Antibody variants against a P27 family phage terminase small subunit

The target, from the small subunit of a P27 family phage terminase: MTKPEKTKEYKALRSAMLESLEARGMVEEPYTDKVREYMNFWCQLKRLEADVAERGVSVMDAKRGMPVENRSVSLAVQVSRQMLAIYTALGFKDEPSQGGGDDEL

The starting antibody Fv: VH: EVQLVESGAEVKKPGSSVKVSCKASGYIFNFYAMHWVRQAPGQGLEWMGGILPLFNLLFYAQKFQGRVTITADESTSTAYMELSSLRSEDTAVYYCARDNWDIPGAMDVWGQGTTVTVSS VL: QSALTQPASVSGSLGQSVTISCTGTSSNPVGYLGVSWYQQHPGKAPNLMIYESTRPSGVSNRFSGSKSGNTASLTISGLQAEDEADYYCSSNPYLLMVVFGGGTKLTVL

In silico complex, binder last:
């Protein structure tokens, strides 16, 4: 089974973030540690996405026979919030596909 | 400043489909959920569904399950809503709206609305 | 799906206060995630006025939100003519899934 960290998508995203930081001189351990942390959350998000794709956003509570929210949805939202906090703290303003921030054009 | 700009008004025949776009600017598109809400003439607001683009998490209101398809294009910061098998009852203004994260489901920025008219 | 109950209309005089209620059900409670309030003038998109008891930047302090049990309330003090609009509450029975109330038409006398 393909682990998220072994995919082309993982490697491309990690490299894009590190290259952007390098271009801004942010190459010390605190910055690279934040990229590692972001990529760990990214991997967790991929596993949560796979669970939601398999089980859906709502699952049956066996004890009461009534639907409840799939816990992977709430965890994915929490992980997404942490990833946004890291992304902004590292100074990213736009998604990589939109080009640079306000200063680059 | 955060902005959502929707595509222009549409006139459609019954049985066809419509695809409304919502171009976002002023924020990091992938990290915020985008909702779709419609309003028939003289009626209240009706939530249709949404997407969190970061990991392609899709939510659909049960009423629209099977007829609505919500997508996002991260490279253009654009969300899409496609409604198929149109009927006259689908005549409405269709809004996109951004989730604000502090309270999930609180829509802090809205598009201007896209009028879709379904008539023969 | 009017899973949240709002009065169809309320009215108040200029300078007075009005309260618009939003009551959940057992299947769609006014829950811990909160209730949002939207103002909509004719022909315009809705505008977020309150989420839980928090007022977004730029919204007049005449608008306030509260919750008691399974009922949320929007209070508008010092009524002005421009407050005449439709008001909607919303909640989310699941994270990121949304239900709206049926709406309340506010008439300023």
């Amino acid at each position: 089974m393909t682990k998220p960290e072994k995919t082309k998508e993982y490697k491309a995203l990690r490299s894009a973030m590190l290259e952007s930081l390098e271009a801004r001189g942010m190459v010390e351990e605190p910055y690279t540690d934040k990229v590692r942390e972001y990529m760990n959350f990214w991997c967790q998000l991929k596993r949560l996405e796979a669970d939601v794709a398999e089980r859906g956003v709502s699952v049956m509570d066996a004890k009461r026979g009534m639907p409840v929210e799939n816990r992977s949805v709430s965890l994915a939202v929490q992980v997404s919030r942490q990833m946004l906090a890291i992304y902004t703290a590292l100074g990213f303003k736009d998604e990589p596909s939109q080009g640079g921030g306000d200063d680059e054009l | 400043e955060v902005q959502l700009v929707e595509s222009g008004a549409e006139v459609k025949k019954p049985g066809s489909s419509v695809k409304v776009s919502c171009k976002a600017s002023g924020y990091i598109f992938n990290f915020y959920a985008m909702h779709w809400v419609r309003q028939a003439p003289g009626q209240g607001l009706e939530w249709m569904g949404g997407i969190l683009p970061l990991f392609n998490l899709l939510f659909y209101a049960q009423k629209f399950q099977g007829r609505v398809t919500i997508t996002a294009d991260e490279s253009t910061s654009t969300a899409y809503m496609e409604l198929s098998s149109l009927r006259s009852e689908d005549t409405a203004v269709y809004y996109c709206a951004r989730d604000n994260w502090d309270i999930p489901g609180a829509m802090d920025v809205w598009g201007q609305g896209t009028t879709v008219t379904v008539s023969s | 799906q009017s899973a949240l109950t709002q009065p169809a209309s309320v009215s108040g005089s200029l300078g007075q206060s009005v309260t618009i209620s939003c009551t959940g059900t057992s299947s769609n409670p006014v829950g811990y995630l909160g209730v949002s309030w939207y103002q909509q003038h004719p022909g315009k998109a809705p505008n977020l006025m309150i989420y839980e008891s928090t007022r977004p930047s730029g919204v007049s302090n005449r608008f306030s939100g509260s919750k008691s049990g399974n009922t949320a309330s929007l209070t508008i003090s010092g009524l002005q003519a421009e407050d005449e609009a439709d008001y909607y509450c919303s909640s989310n029975p699941y994270l990121l899934m949304v239900v709206f109330g049926g709406g309340t038409k506010l008439t300023v006398l």

The site is a largely helical surface where nonpolar side chains lie among charged ones. Heavy CDR-H1 covers target Met83, Leu84 and Tyr87 and reaches the loop carrying Glu95. CDR-H2 lies against target Leu45, Glu49 and Val52, while CDR-H3 meets target Val77 and Arg81. Light CDR-L3 touches the target strand at Val68 and Glu69 and the helix that follows.

Every structure and every effect on binding described here is computed, not measured. Residues are numbered sequentially along each chain, and each variant is built on and compared with the baseline, the best design so far.

1. Heavy Phe31→Leu changes a CDR-H1 ring that rests against target Tyr38, Met83, Leu84 and Tyr87. Predicted affinity falls, and the starting design remains the baseline. The variant cannot be placed reliably on the target, so its contacts are unknown. Leucine is also nonpolar, but it may be too small to cover this broad patch.

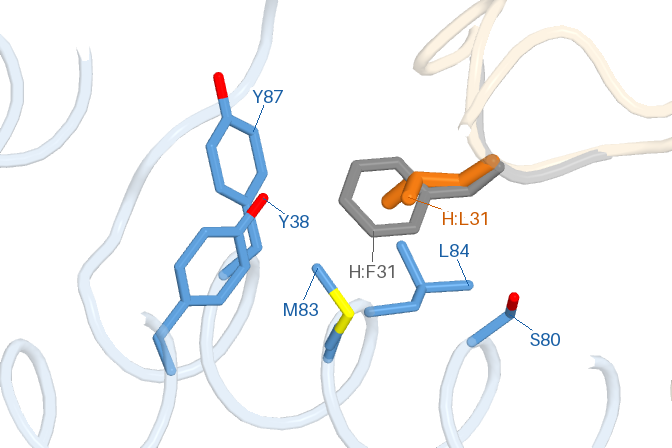
Heavy Phe31→Leu laid onto the baseline pose near target Tyr38, Met83, Leu84 and Tyr87, with the old side chain gray, the new one orange and target residues blue. Here and below, any dashes link polar atoms that lie close in one sampled model; the text follows the consensus of the predictions, so the two can differ.

2. Heavy Asn30→Asp/Asp102→Arg alters the charge of two loops. Heavy Asn30 lies against target Glu95, and heavy Asp102 only grazes target Arg81. The pair lowers predicted affinity and is dropped. No dependable pose emerges. Each mutation brings a charge near a target charge of the same sign, so repulsion is plausible, but neither can be singled out.

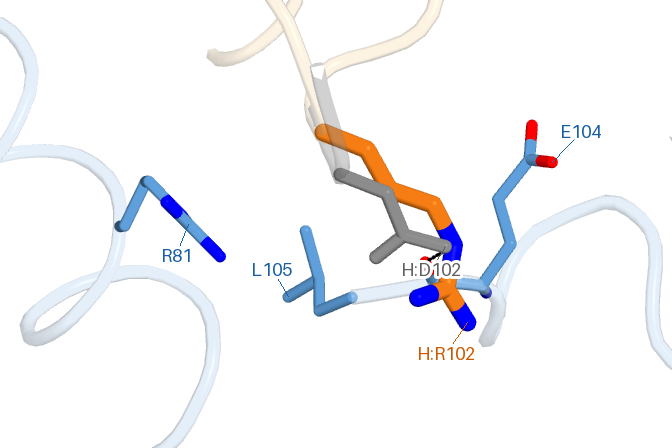
Heavy Asp102→Arg with target Arg81, Glu104 and Leu105.

3. Heavy Asn30→Ser shortens the side chain beside target Glu95. Predicted affinity rises, and this variant becomes the baseline. Serine hydrogen-bonds to Glu95, with a backbone hydrogen bond as well. Heavy Ile28 now also reaches target Glu95, and heavy Phe31 reaches target Pro96. A small, neutral hydroxyl side chain seems to let CDR-H1 settle against this acidic stretch.

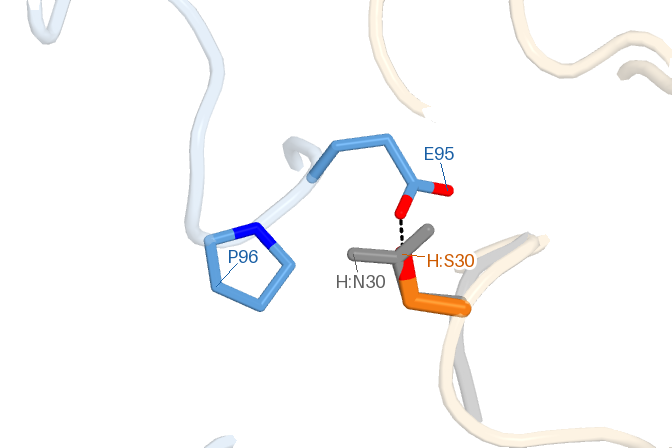
Heavy Asn30→Ser beside target Glu95 and Pro96.

4. Heavy Phe55→Val replaces a CDR-H2 ring that touches target Leu45, Glu49 and Ala76. There is a large rise in predicted affinity, and valine joins the baseline. It touches only Leu45, so the contacts alone do not explain the gain. Perhaps the ring crowds the site or shields the Glu49 carboxylate from water.

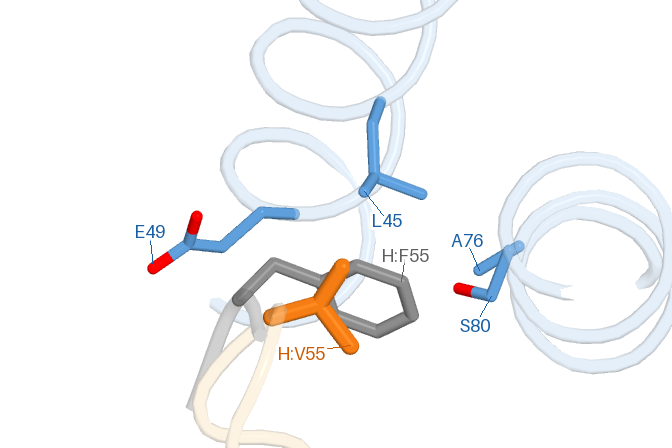
Heavy Phe55→Val among target Leu45, Glu49, Ala76 and Ser80.

5. Heavy Leu54→Ser changes the neighboring residue, which nestles among target Leu45, Ser80 and Met83. Predicted affinity falls sharply, so leucine stays. Serine hydrogen-bonds to Ser80, and heavy Phe31, Leu52 and Val55 pick up target Tyr38, Val77 and Ala76, respectively. These additions apparently cannot repay the loss of nonpolar bulk in a mostly hydrophobic spot.

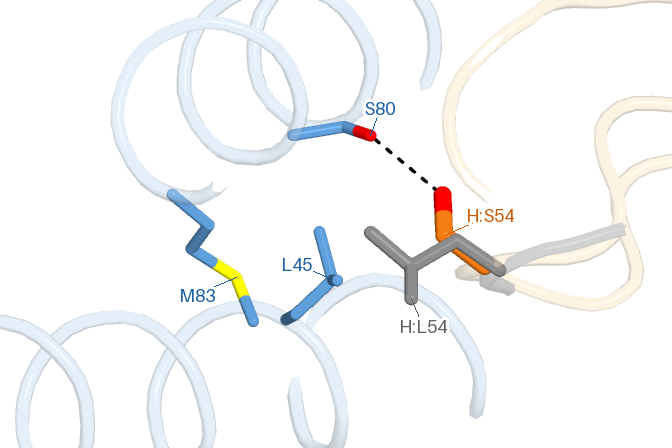
Heavy Leu54→Ser with target Leu45, Ser80 and Met83.

6. Heavy Phe31→Leu returns on the current baseline, where the ring contacts target Met83, Leu84, Tyr87 and Pro96. The fall in predicted affinity is large, and phenylalanine is kept. Again the modelled placement is uncertain. A loss in both backgrounds suggests that this patch needs the wide, flat face of the ring.

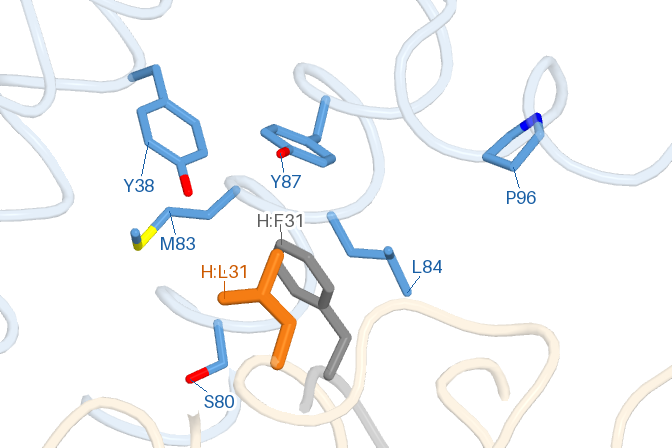
Heavy Phe31→Leu near target Met83, Leu84, Tyr87 and Pro96.

7. Heavy Trp101→Lys swaps out the CDR-H3 indole lying on target Val77 and Arg81. Predicted affinity falls steeply, and the baseline holds. The lysine residue makes a backbone hydrogen bond to Arg81 but does not reproduce the packing. The likely costs are lost nonpolar contact and a positive charge close to arginine.

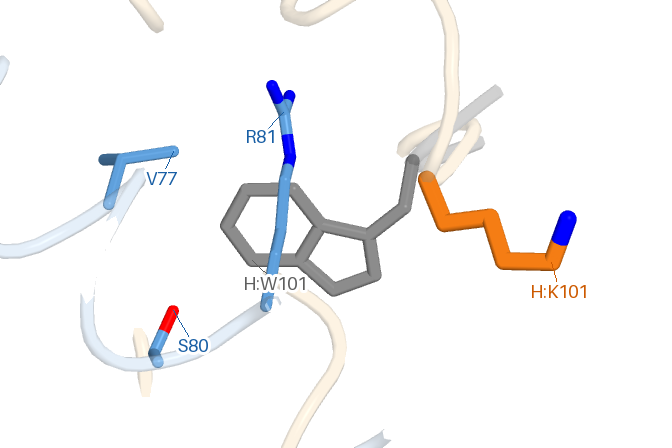
Heavy Trp101→Lys beside target Val77, Ser80 and Arg81.

8. Light Tyr94→Arg changes a CDR-L3 residue that hydrogen-bonds to target Ser58 and leans on target Val68 and Glu69. Predicted affinity falls, and tyrosine is retained. Arginine could in principle pair with Glu69, yet it merely brushes these strands, and light Leu95 loses its backbone hydrogen bond to that glutamate. The tyrosine probably helps hold the loop in position.

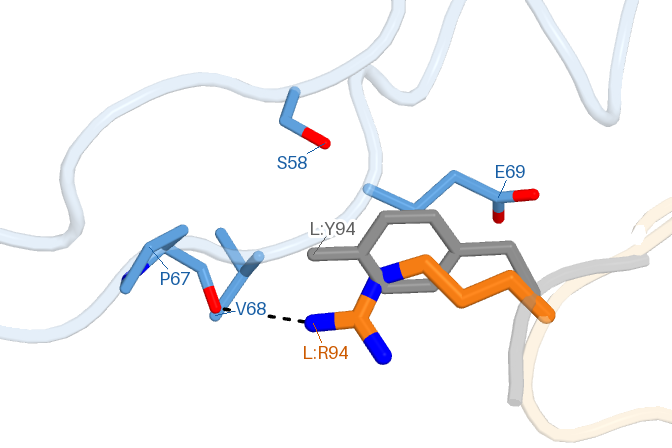
Light Tyr94→Arg with target Ser58, Pro67, Val68 and Glu69.

9. Heavy Leu52→Asn puts an amide at a CDR-H2 position in only faint contact with target Val77 and Ser80. A large fall in predicted affinity follows, and the mutation is discarded. There is no trustworthy pose, and the old contacts do not account for so great an effect. Leucine may support the shape of the antibody's own loops.

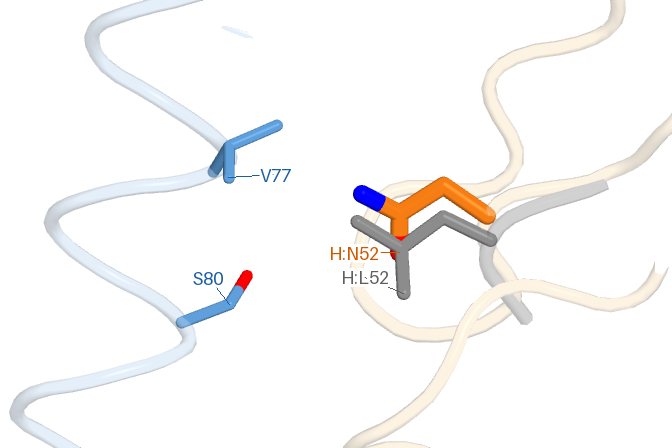
Heavy Leu52→Asn laid onto the baseline pose near target Val77 and Ser80.

10. Heavy Leu54→Gln offers a longer, polar side chain where leucine meets target Leu45, Ser80 and Met83. Predicted affinity falls a long way, leaving the baseline as it is. Glutamine keeps only Leu45, although heavy Ile28 gains target Leu84 and heavy Pro104 gains target Arg81. Taken with serine, this suggests that polarity is costly here whether the side chain is short or long.

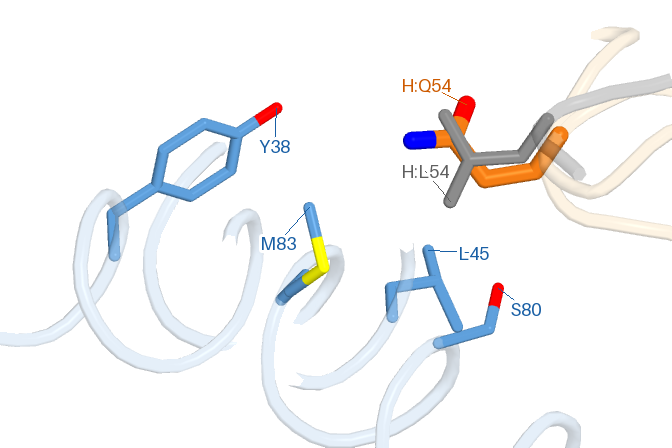
Heavy Leu54→Gln among target Tyr38, Leu45, Ser80 and Met83.

11. Heavy Leu54→Ile/Val55→Ala reshapes adjacent residues. Both touch target Leu45, and the leucine also touches target Ser80 and Met83. Predicted affinity rises, and both mutations enter the baseline. Each new residue contacts only Leu45, but heavy Asn56 now lies against target Glu49 and hydrogen-bonds to it, while heavy Leu52 closes onto target Val77. The loop may sit better as a whole while staying nonpolar at these positions, though the credit cannot be divided between the mutations.

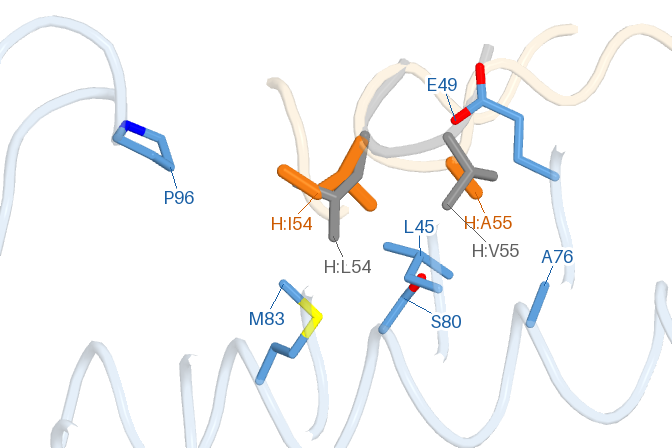
Heavy Leu54→Ile/Val55→Ala with target Leu45, Glu49, Ala76, Ser80 and Met83.

12. Heavy Ile54→Trp/Phe59→Tyr enlarges the residue on target Leu45 and adds a hydroxyl to the ring on target Val57 and Val73. Together they lower predicted affinity greatly, and neither is kept. The complex is too uncertain to read. Tryptophan may overfill its space, or the hydroxyl may lack a partner between the valines; this variant cannot separate the two.

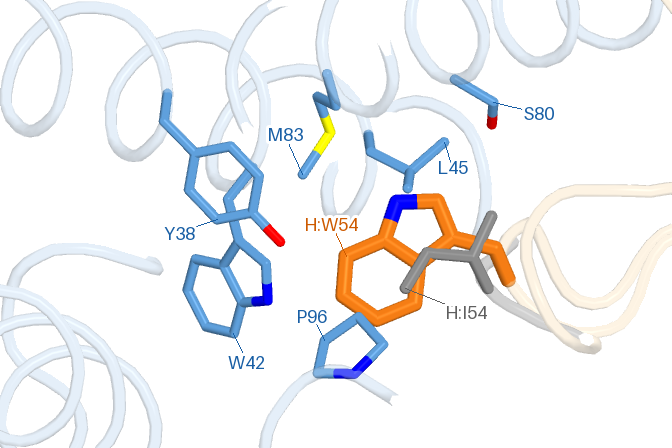
Heavy Ile54→Trp near target Tyr38, Trp42, Leu45 and Met83.

13. Heavy Trp101→Met replaces a residue that now rests on target Leu84 and makes a backbone hydrogen bond to target Arg81. Predicted affinity is about level, so the baseline keeps tryptophan. Methionine lies against target Val77, and heavy Asp102 trades its backbone hydrogen bond to Arg81 for a salt bridge. Heavy Leu52 and Pro104 lose their packing on the target. Gains and losses seem to cancel, and the contrast with lysine suggests that nonpolar bulk matters more here than an aromatic ring.

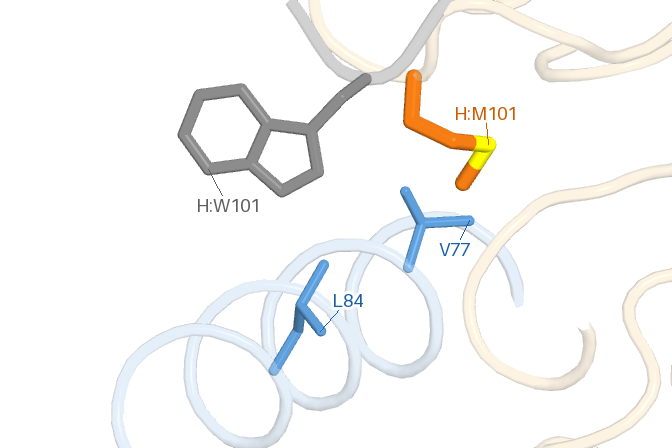
Heavy Trp101→Met with target Val77 and Leu84.

14. Heavy Ala55→Phe/light Tyr94→Asp changes both chains. The alanine touches target Leu45, while the tyrosine covers target Ser58, Val68 and Glu69 and hydrogen-bonds to the serine. Predicted affinity falls sharply, and the pair is set aside. Phenylalanine spreads over target Leu45, Leu48, Glu49, Val52 and Ala76, but heavy Leu52 and Leu57 lose target Val77 and Val52, respectively. Aspartate sits near the like charge of target Glu69, and light Leu95 loses its backbone hydrogen bond there while gaining target Val73. Crowding and repulsion may both contribute.

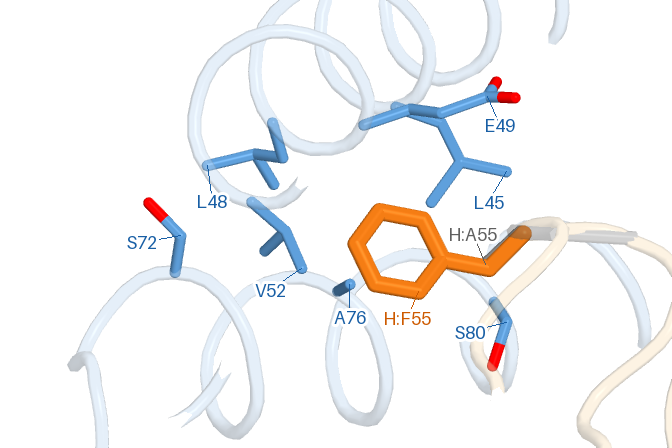
Heavy Ala55→Phe among target Leu45, Leu48, Glu49, Val52 and Ala76.

15. Heavy Pro104→Leu/light Tyr94→Asp removes the same tyrosine from the target strands, along with a CDR-H3 proline that touches target Arg81. The result is a fall in predicted affinity, and the baseline stands. The new leucine meets target Val77, while the new aspartate finds no lasting contact. Heavy Asp102 and light Leu95 lose their backbone hydrogen bonds to the target, and light Leu96 leaves Val77, although light Leu95 gains target Val73. Losing tyrosine is a plausible cause, given variant 8, but the proline mutation may share the cost.

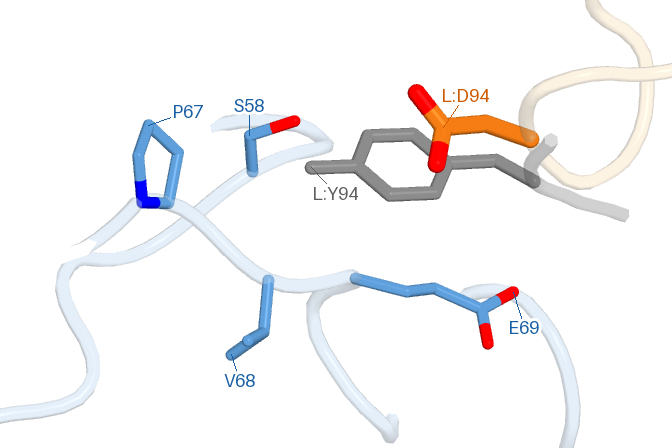
Light Tyr94→Asp beside target Ser58, Pro67, Val68 and Glu69.

16. Heavy Ile103→Trp enlarges a CDR-H3 residue that just skims target Arg81. Predicted affinity is essentially unchanged, and isoleucine stays. Tryptophan makes equally little contact, and heavy Asp102 loses its backbone hydrogen bond to Arg81. The extra bulk probably lies outside the interface.

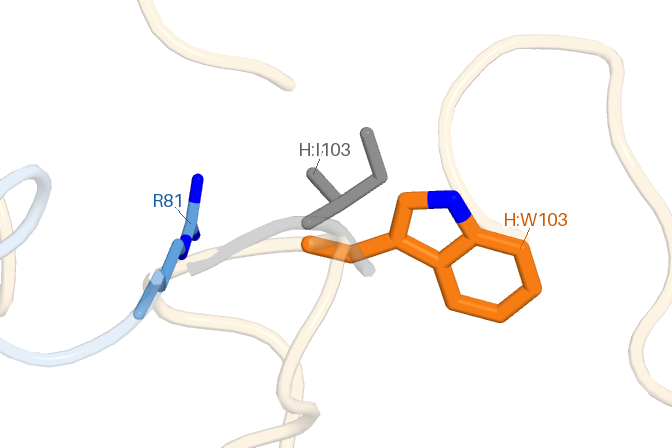
Heavy Ile103→Trp near target Arg81.

The best design is variant 11, whose predicted affinity is far above that of the start and whose interface is modelled with confidence. It carries heavy Asn30→Ser/Leu54→Ile/Phe55→Ala and an unchanged light chain.

Its sequence: VH: EVQLVESGAEVKKPGSSVKVSCKASGYIFSFYAMHWVRQAPGQGLEWMGGILPIANLLFYAQKFQGRVTITADESTSTAYMELSSLRSEDTAVYYCARDNWDIPGAMDVWGQGTTVTVSS VL: QSALTQPASVSGSLGQSVTISCTGTSSNPVGYLGVSWYQQHPGKAPNLMIYESTRPSGVSNRFSGSKSGNTASLTISGLQAEDEADYYCSSNPYLLMVVFGGGTKLTVL

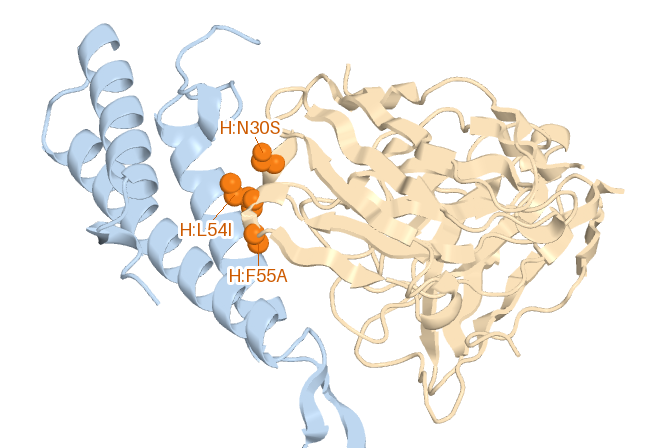
The whole final complex, with the target pale blue, the antibody pale orange and the side chains that differ from the start as orange spheres.

Against this target, the predictions favor nonpolar side chains of fitting size, bordered by neutral hydrogen-bond partners. In CDR-H1, that means an aromatic ring at heavy 31 over target Met83, Leu84 and Tyr87, and serine at heavy 30 beside target Glu95. In CDR-H2, it means leucine at heavy 52, a medium aliphatic residue at heavy 54 and a small one at heavy 55, with heavy Asn56 reaching target Glu49. Heavy 101 accepts tryptophan or methionine, and light 94 does best as tyrosine against target Ser58, Val68 and Glu69.

The predictions disfavor polar residues at heavy 52 and 54, a bulky ring at heavy 55, and variants that put like charges near target Glu69, Arg81 or Glu95. More contact from one side chain need not raise predicted affinity, so each mutation is best judged together with the fit of its neighbors.